Scientist: Start with the surface the binder covers. On the SnoaL-like domain-containing protein from Zymoseptoria, it is a broad face of β-strands, bordered by a helix and some loops, with oily and aromatic side chains set among charged ones. The binder is a minibinder of 78 residues, built from five helices. These are the two chains.

Target sequence: MSKSKASPPQGKTSKVDEPGTSPPSPDISTEELTAMLIKIGHAGMKALNNRDWNGRDDDQNFHKLLSPEFRVRFWNNPKGLSMAENAKWMREFVLEKYPEHRVEVIQVTPKVFEKEGTAVMYTECDEHNAPPGVVTRVIYEFKWRKEEDGWRCFHMSSMRAFQ

Starting binder sequence: MTVRERLAERLDDIEELIEQVGTDIDGVISFLAGFHASDQGVPIPTEEELDEMSDEDFNAYFDEKIAFLRRYLAVRNS

Computed backbone of the complex, before any changes:
């Protein structure tokens, strides 16, 4: 665990404690990035279930991992939403009405396109209790790219289906 | 004509998706339409909003959903 303190004497030390603490290094291997994206996908849904809107400690993955250009895109808003606007929408239109709403992760499937410096991550979920007793399958698509200071998410969208 | 009937007229795209998803036409249409969630204020069009779309806007919306599903399945099956 002391990996964060045994750093070399160079001026910048990577401090990767949890998937969401800081962007994955631009030098990360495809294998390590794939593993980190899986952890990030699970952590993001755990944060939603815990109503962790401010990205505390180990669950800050999406806020600290977002590109400045990040947008949540859906059908009626071609400009899209920031993550903060999306969280506000989620609170106001889903969670206040359905406080027992929970997301169950079925599978996180990343794919890294190493030569292009991009990746995609699909998070397949069952959304519970919106409305009560209903289960809805949802697939989230997160697009990632290598930026100057690390890998960052620049796009999220989703598709809902009946169970 | 219902949204389900309008989608069913896109047989070429639907048949390919049926094979890729491993379900029947009703399953694929349910994936594409998301009608159950539309009454909950989620960011998908309501049935009324879909009915009010021009044919061009309707097809563009479902082209994007079909493209989404194809991207997802390509990764999931790789």
């Amino acid at each position: 665990m002391s990996k964060s303190k045994a750093s070399p004497p160079q001026g910048k030390t990577s401090k990767v404690d949890e998937p969401g603490t800081s962007p994955p290094s631009p030098d990360i291997s495809t294998e390590e990035l794939t593993a980190m994206l899986i952890k990030i996908g699970h952590a993001g849904m755990k944060a939603l279930n815990n109503r962790d809107w401010n990205g505390r400690d180990d669950d800050q993955n999406f806020h600290k991992l977002l590109s400045p250009e990040f947008r949540v895109r859906f059908w009626n808003n071609p400009k899209g939403l920031s993550m903060a606007e999306n969280a506000k929408w989620m609170r106001e239109f889903v969670l206040e009405k359905y406080p027992e709403h929970r997301v169950e992760v079925i599978q996180v499937t990343p794919k890294v396109f190493e030569k292009e410096g991009t990746a995609v991550m699909y998070t397949e979920c069952d959304e519970h209790n919106a409305p009560p007793g209903v289960v809805t399958r949802v697939i989230y698509e997160f697009k990632w790219r290598k930026e100057e200071d690390g890998w960052r998410c620049f796009h999220m969208s989703s598709m809902r289906a009946f169970q | 004509m219902t949204v389900r009937e309008r989608l069913a007229e896109r047989l070429d795209d639907i048949e390919e998706l049926i094979e890729q998803v491993g379900t029947d036409i009703d399953g694929v249409i349910s994936f594409l339409a998301g009608f159950h969630a539309s009454d909950q204020g989620v960011p998908i069009p309501t049935e009324e909003e879909l009915d009010e779309m021009s044919d061009e806007d309707f097809n563009a919306y479902f082209d994007e959903k079909i493209a989404f599903l194809r991207r997802y399945l390509a990764v999931r099956n790789s």

Colleague: Everything we say about binding rests on computed structure predictions, not on measurements. In the starting model, the binder's last helix does much of the work. Its F68 lies against the target's Y122, I139, E141 and M159, R71 pairs with E141, Y72 hydrogen-bonds to E124, and V75 covers K111 and Y122. Elsewhere, the binder's P45, E49, M53 and Y61 surround the target's W75, while S30, F31 and F35 meet F162 or its neighbours.

Scientist: The first variant is G41V+V42E+Y72G. Positions 41 and 42 are on helix 3, and 72 is on the last helix. Can it out-bind the parent sequence?

Colleague: No, it is predicted to fall far short. In the parent sequence, G41's backbone hydrogen-bonds to the target's W89, V42 touches R160, and Y72 covers Y122 and I139 while bonding to E124. The variant's model is too uncertain to read replacement contacts from. One plausible reason is that glycine at 72 has no side chain to fill the tyrosine's place, but the three edits can't be separated. The parent sequence stays.

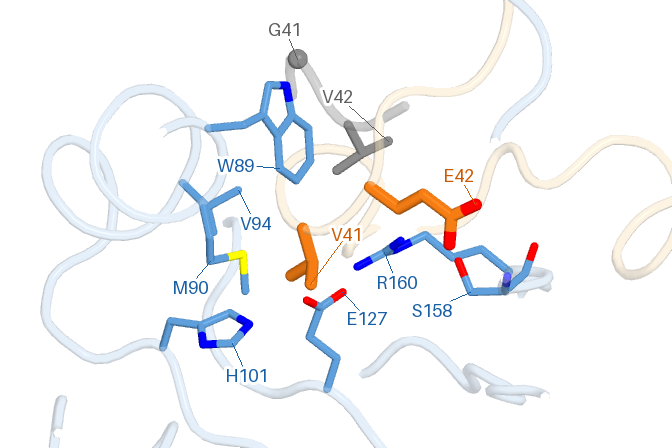
Close-up of G41V and V42E laid onto the earlier design's pose, with the old side chains in gray, the new ones in orange, and target residues including W89, E127 and R160 in blue. Dashes in these pictures mark polar contacts in a single prediction; the discussion ignores those that don't recur across predictions.

Scientist: Next is H36D+Q40L. H36 sits in a loop and hardly meets the target, while Q40, on helix 3, uses its side chain to hydrogen-bond to the backbone of the target's A130. Is this an upgrade for binding?

Colleague: No, it's a sideways move, by prediction. D36 gains a salt bridge with the target's R160, as suits opposite charges. L40 still touches A130 but can't make the glutamine's hydrogen bond, and G41's backbone bond to W89 disappears too. The gain and the losses may roughly cancel. The parent sequence is unchanged.

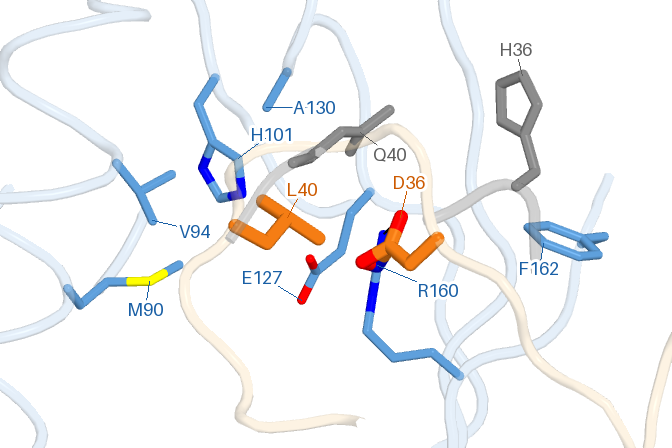
Close-up of H36D and Q40L, with the old binder laid onto the new pose, near the target's A130, R160 and F162.

Scientist: Now I44Q+E64M. The backbone of I44, in a loop, bonds to the target's W75, and E64 on the last helix has no lasting contact. What is the predicted effect on complex formation?

Colleague: It is predicted to be left about as it was. Q44 loses the backbone bond and only grazes W75, whereas M64 now rests against that same tryptophan, a reasonable place for an oily side chain. The binder's F31 also lets go of I139, and G41 loses its bond to W89. With contacts moving both ways, a near tie is no surprise, and the parent sequence stays.

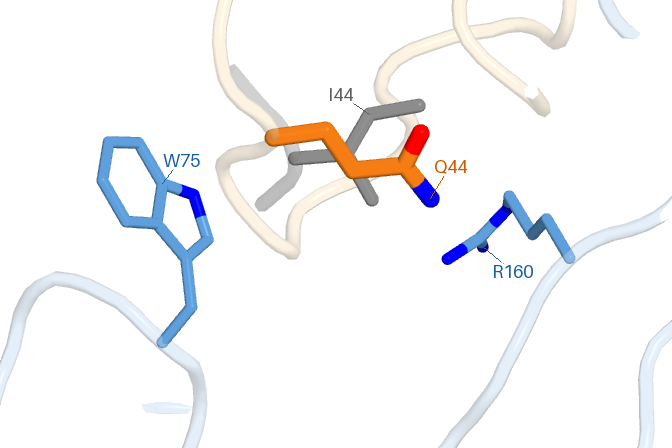
Close-up of I44Q beside the target's W75 and R160.

Scientist: Y61A+F68A trims two aromatic residues on the last helix to alanine. Y61 lies on the target's W75, and F68 spans Y122, I139, E141, S157, S158 and M159. Beneficial, detrimental or neutral?

Colleague: Detrimental, according to the prediction. A61 still touches W75, but A68 keeps only M159 out of that whole set. The binder shifts, and F35 and D39 find new contacts around F74 and W75, yet Q40 loses A130. The likeliest reason is size: alanine is too small to cover what phenylalanine covers. Both edits are dropped.

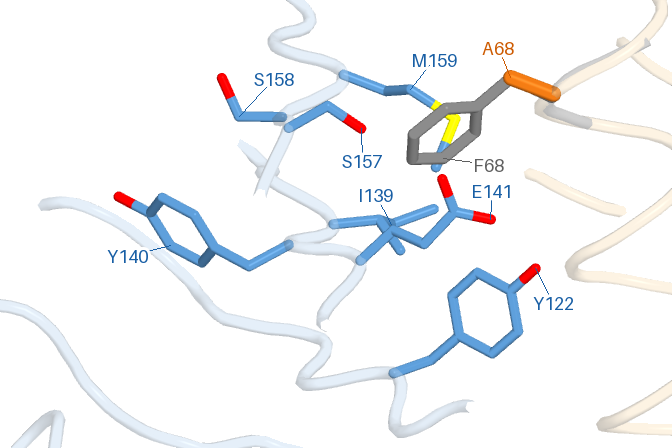
Close-up of F68A among the target's Y122, I139, E141 and M159.

Scientist: F31M+P43M puts methionine at two places. F31, on helix 2, meets the target's I139, M159 and A161, and P43, on helix 3, sits on F74 and W89. Can this variant out-bind the parent sequence?

Colleague: Yes, it is predicted to. M31 now touches A161 and F162 instead, and M43 keeps both F74 and W89. The binder shifts, though, and loses Q40's contacts with A130 and G41's bond to W89. On a simple count that looks like a loss, so the contacts don't explain the gain, and neither edit can claim it. Both are carried forward in the new parent sequence.

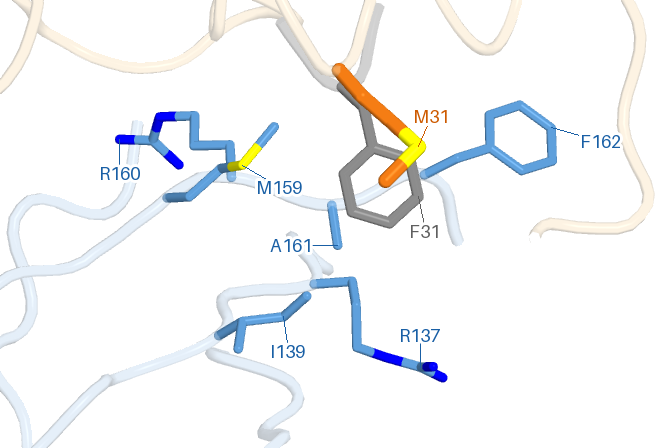
Close-up of F31M beside the target's I139, M159, A161 and F162.

Scientist: On that background comes R71Y+Y72M, side by side on the last helix. R71 forms a salt bridge with the target's E141. Y72 covers Y122 and I139 and hydrogen-bonds to E124. Is the pair an upgrade?

Colleague: No, it's a predicted downgrade. Y71 turns to Y122 and gives up the salt bridge. M72 still lies on Y122 and I139, and touches E124, but it has no hydroxyl to bond with. M31 and K65 pick up M159, while F68 loses S157 and S158. My inference is that losing both polar links to acidic residues costs more than the new contacts return. The parent sequence keeps R71 and Y72.

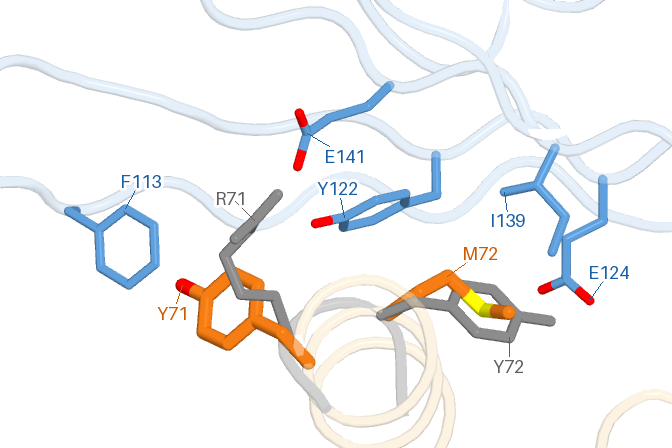
Close-up of R71Y and Y72M near the target's Y122, E124, I139 and E141.

Scientist: D39E+R71I+Y72F returns to those two positions and adds D39 on helix 3, which pairs with the target's K97. What does the prediction say about complex formation?

Colleague: It is predicted to be disfavoured. E39 keeps the negative charge but loses its steady contact with K97. I71 rests on Y122 without the salt bridge to E141, and F72 covers the same residues as the tyrosine without the bond to E124. The binder's R76 does gain a salt bridge with E124. Fewer polar links overall may be the reason, though the three edits can't be told apart. None is kept.

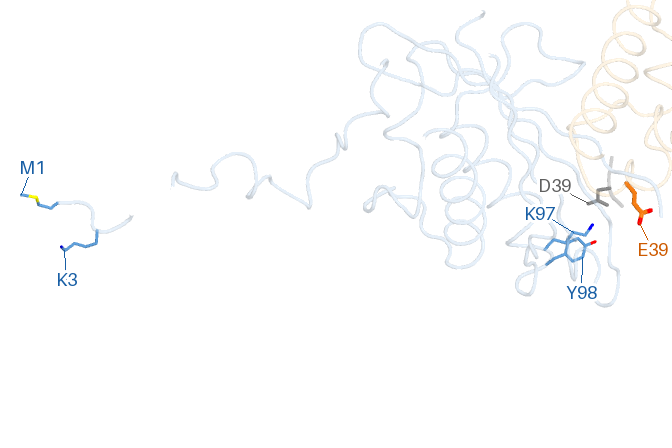
Close-up of D39E near the target's K97 and Y98.

Scientist: A37S+K65M is next. A37 is in a loop with no steady contact, and K65, on the last helix, only brushes the target's S158 and M159. Which label fits: beneficial, detrimental or neutral?

Colleague: Neutral, by prediction. S37 still meets nothing, and M65 barely reaches M159. The binder shifts a little: V21 gains F162 and E64 gains W75, while E49 leaves W75 and F68 leaves Y122. Neither edited side chain held much to begin with, which fits so small an effect. The parent sequence stands.

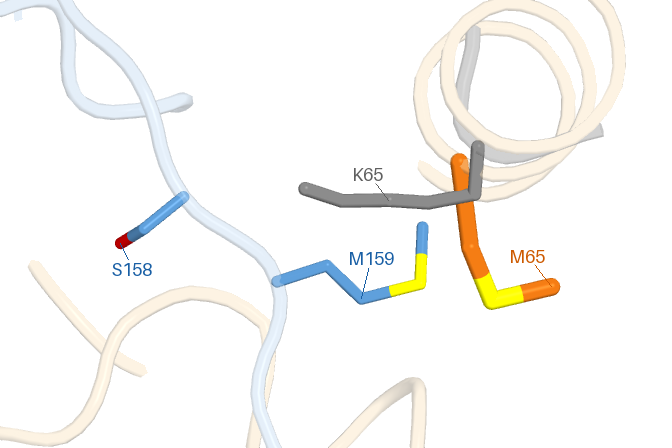
Close-up of K65M beside the target's S158 and M159.

Scientist: S38T+F68D comes back to F68, this time with an acid. S38 is a loop residue that grazes the target's R160. Can this variant out-bind the parent sequence?

Colleague: No, it is predicted to fall short. T38 gains a contact with Y98, and D68 forms a salt bridge with the target's R73. But D68 gives up the phenylalanine's whole oily footprint and brings a negative charge close to E141, which probably repels it. The binder also shifts, bringing Y72 onto M159. Neither edit is kept.

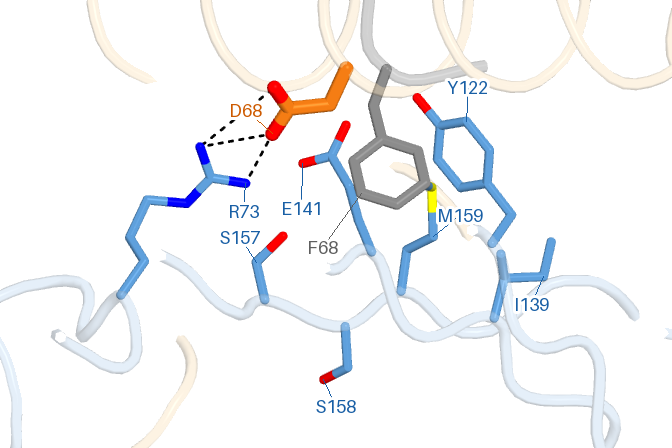
Close-up of F68D near the target's R73, Y122, E141 and M159.

Scientist: R71D+V75F reverses the charge at 71 and enlarges V75, which sits one turn further along the helix on the target's K111 and Y122. Is that an upgrade?

Colleague: No, the prediction makes it a downgrade. F75 keeps K111 and Y122 and adds T109, and the binder's E64 gains a salt bridge with R73. D71, however, swaps an attraction to E141 for two like charges close together. That is a fair suspect, though the larger side chain at 75 isn't cleared. The parent sequence is unchanged.

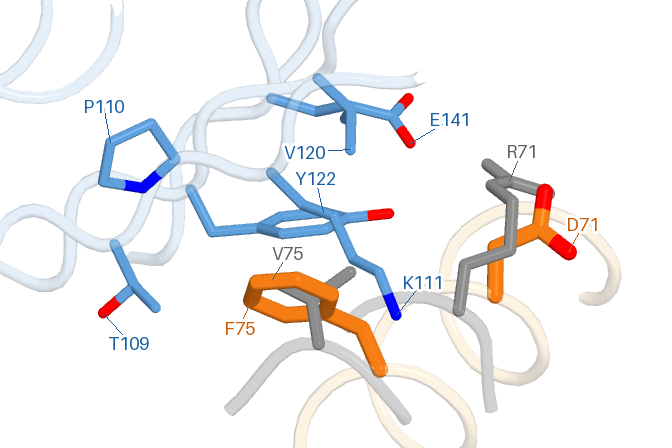
Close-up of R71D and V75F near the target's T109, K111, Y122 and E141.

Scientist: M31P+V42T tests one of the methionines carried forward, along with V42, which now lies on the target's F74 and W89. What is the predicted effect on the complex?

Colleague: Complex formation is predicted to be about the same. P31 loses A161 and F162, and T42 only grazes F74 and W89. The binder shifts, and K65 gains M159. Those losses look bigger than the result, so the contacts don't fully explain the tie. The parent sequence keeps M31 and V42.

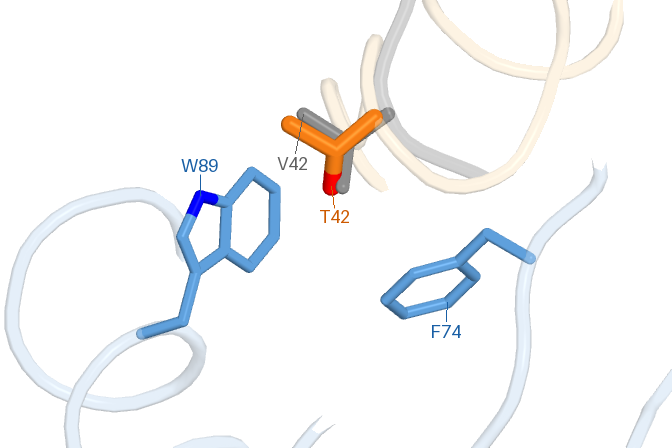
Close-up of V42T beside the target's F74 and W89.

Scientist: I44T+E49Q works around the target's W75. I44 bonds to it through the backbone and also touches R160, while E49, on helix 4, lies against it. Beneficial, detrimental or neutral?

Colleague: Beneficial, as predicted. T44 only grazes W75 and R160, but the backbone of neighbouring V42 now bonds to W75. Q49 holds its place on the tryptophan without a charge. R76 gains a salt bridge with E124, and M31 loses A161. The new polar links may help, but the two edits can't be separated. Both join the parent sequence.

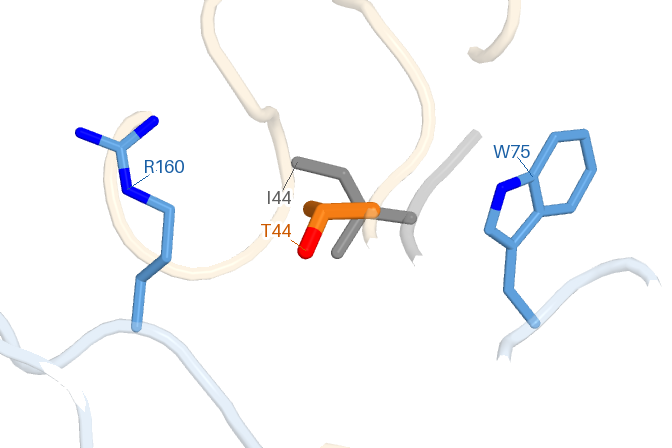
Close-up of I44T beside the target's W75 and R160.

Scientist: I14L+V75I is a conservative pair. I14, on helix 1, has no steady contact with the target, and V75 still covers K111 and Y122. Can it out-bind the new parent sequence?

Colleague: No, it is predicted to fall short. L14 still meets nothing on the target, and I75 touches the same K111 and Y122 as valine did. The listed contacts don't explain the drop. A slightly poorer fit at either position is possible, but that is a guess. Both edits are dropped.

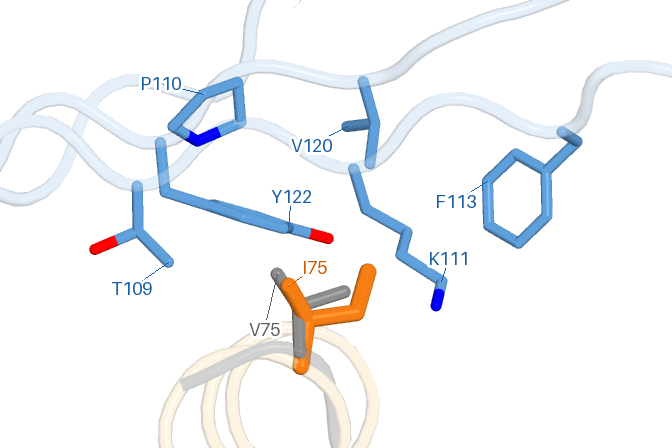
Close-up of V75I near the target's K111 and Y122.

Scientist: F35P+Q40L+L69M changes a loop residue that touches the target's R160, a helix 3 residue that now only grazes F93 and K97, and a last-helix residue that lies on M159. Is it an upgrade?

Colleague: Yes, it's a predicted upgrade. M69 keeps M159 and adds F162, a natural match between oily side chains. P35 barely touches R160, and L40 moves to the edge of E127 and A130. Nearby, S30's backbone gains a bond to R160, and D39 gains a salt bridge with K97 and a contact with Y98. Any of the three edits could be behind this, so all three go forward together.

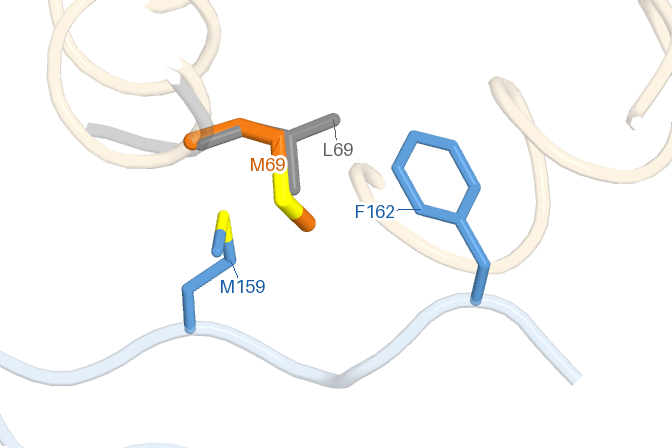
Close-up of L69M beside the target's M159 and F162.

Scientist: A33V+V75T comes next. A33 is a loop residue whose backbone now bonds to the target's R160. How does complex formation fare in the prediction?

Colleague: It is predicted to be disfavoured. V33 loses that backbone bond and only grazes R160. T75 keeps Y122 but lets go of K111, and D39 loses both K97 and Y98. A smaller oily surface at 75 may contribute, but the change at 33 could matter as much. The parent sequence stays.

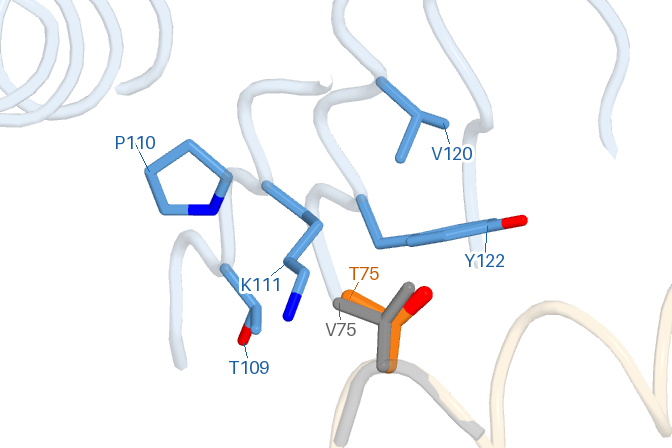
Close-up of V75T near the target's K111 and Y122.

Scientist: A33D+M69R+R76I alters the same loop residue and two on the last helix. R76 hydrogen-bonds to the target's Q107 and forms a salt bridge with E124. Which label does it get?

Colleague: Detrimental, and by a large predicted margin. D33 loses the backbone bond to R160. R69 still touches M159 and F162, but I76 trades both polar links for a contact with T109. Isoleucine can't pair with an acid, which is a likely part of the cost, though no single edit can be blamed. None is kept.

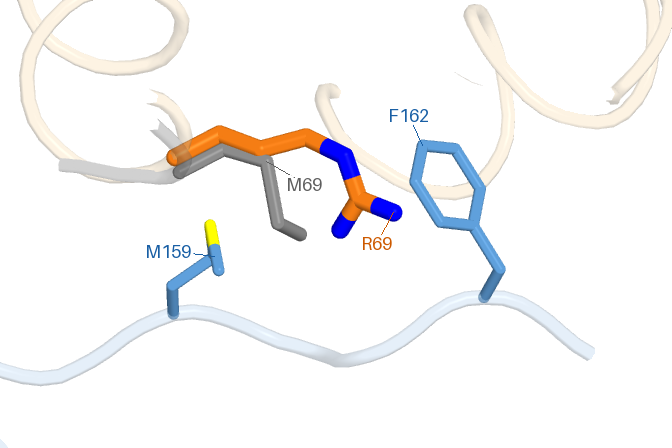
Close-up of M69R beside the target's M159 and F162.

Scientist: A33L+Y72W tries a bigger side chain in the loop and a bigger aromatic at 72. Can it out-bind the parent sequence?

Colleague: No, it is predicted to fall short. L33 has no steady contact. W72 covers Y122, E124 and I139 but loses the tyrosine's hydrogen bond to E124. The binder shifts, and V21, T23 and V28 all come away from F162. The bulk of the new side chains may force that shift, but either edit could be responsible. The parent sequence stays.

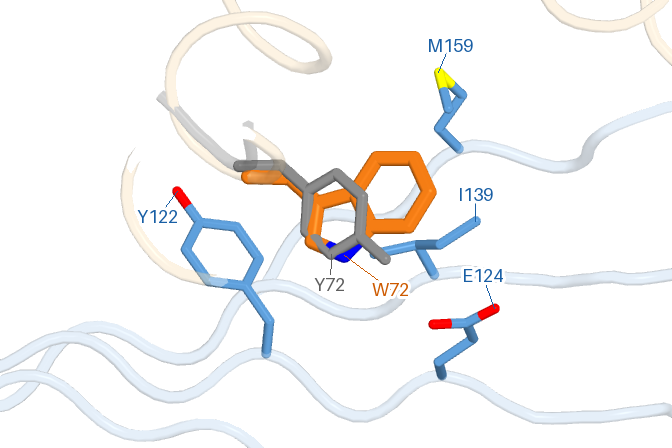
Close-up of Y72W near the target's Y122, E124, I139 and M159.

Scientist: V21N+M69R puts arginine at 69 again, now with a polar residue at V21, the helix 1 side chain that lies on the target's F162. Is it an upgrade?

Colleague: No, it's a predicted downgrade. N21 and R69 touch the same target residues as before, and L17 even gains F162. The number of contacts isn't the problem, so their character may be: both edits put polar or charged groups against an oily patch. The parent sequence is unchanged.

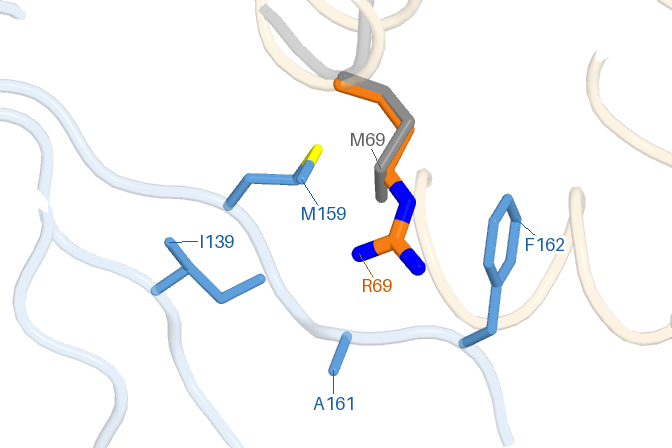
Close-up of M69R near the target's I139, M159 and F162.

Scientist: So which design is the overall best?

Colleague: The one carrying F31M, P43M, I44T, E49Q, F35P, Q40L and L69M. It is predicted to bind far better than the starting design, with a confidently modelled interface.

Final binder sequence: MTVRERLAERLDDIEELIEQVGTDIDGVISMLAGPHASDLGVMTPTEEQLDEMSDEDFNAYFDEKIAFMRRYLAVRNS

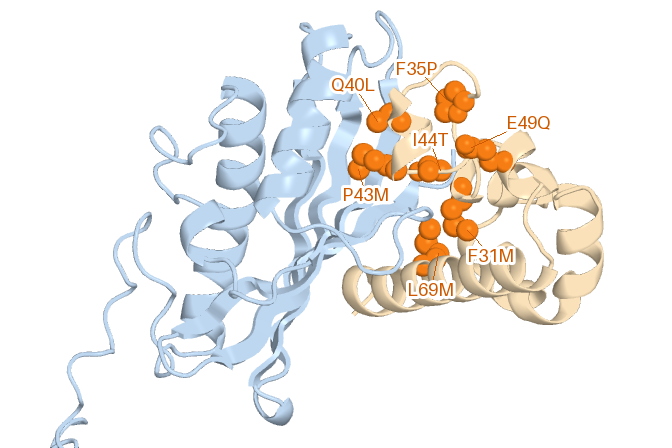
The whole final complex, with the target in pale blue, the binder in pale orange, and the side chains that differ from the start shown as orange spheres.

Scientist: What does this target want from a binder, then?

Colleague: Above all, the predictions favor a last helix that mixes oily and charged side chains. Position 68 wants a large aromatic against Y122, I139 and M159, since both alanine and aspartate sit in weaker variants. Position 71 wants a positive charge facing E141: tyrosine, isoleucine and aspartate all come with losses. Position 72 favors tyrosine, which covers Y122 and I139 and also bonds to E124. Glycine, methionine, phenylalanine and tryptophan all appear in weaker variants. Position 75 favors valine over phenylalanine, isoleucine or threonine, and arginine at 76 suits Q107 and E124.

Scientist: And away from that stretch?

Colleague: Around M159 and F162, an oily side chain at 69 looks best. Methionine is part of a favoured trio, and arginine is in two weaker variants. Alanine at 33 seems worth keeping, since valine, aspartate and leucine all come with losses. Around W75, threonine at 44 and glutamine at 49 arrive together in a gain. Positions 31, 40 and 65 look more forgiving, as changes there include near ties. What to avoid is an acid near E141, a charge against the oily patch, or an aromatic at 68 cut down to a stub. Nearly all these edits are tested in company, so treat each preference as a lead to test alone.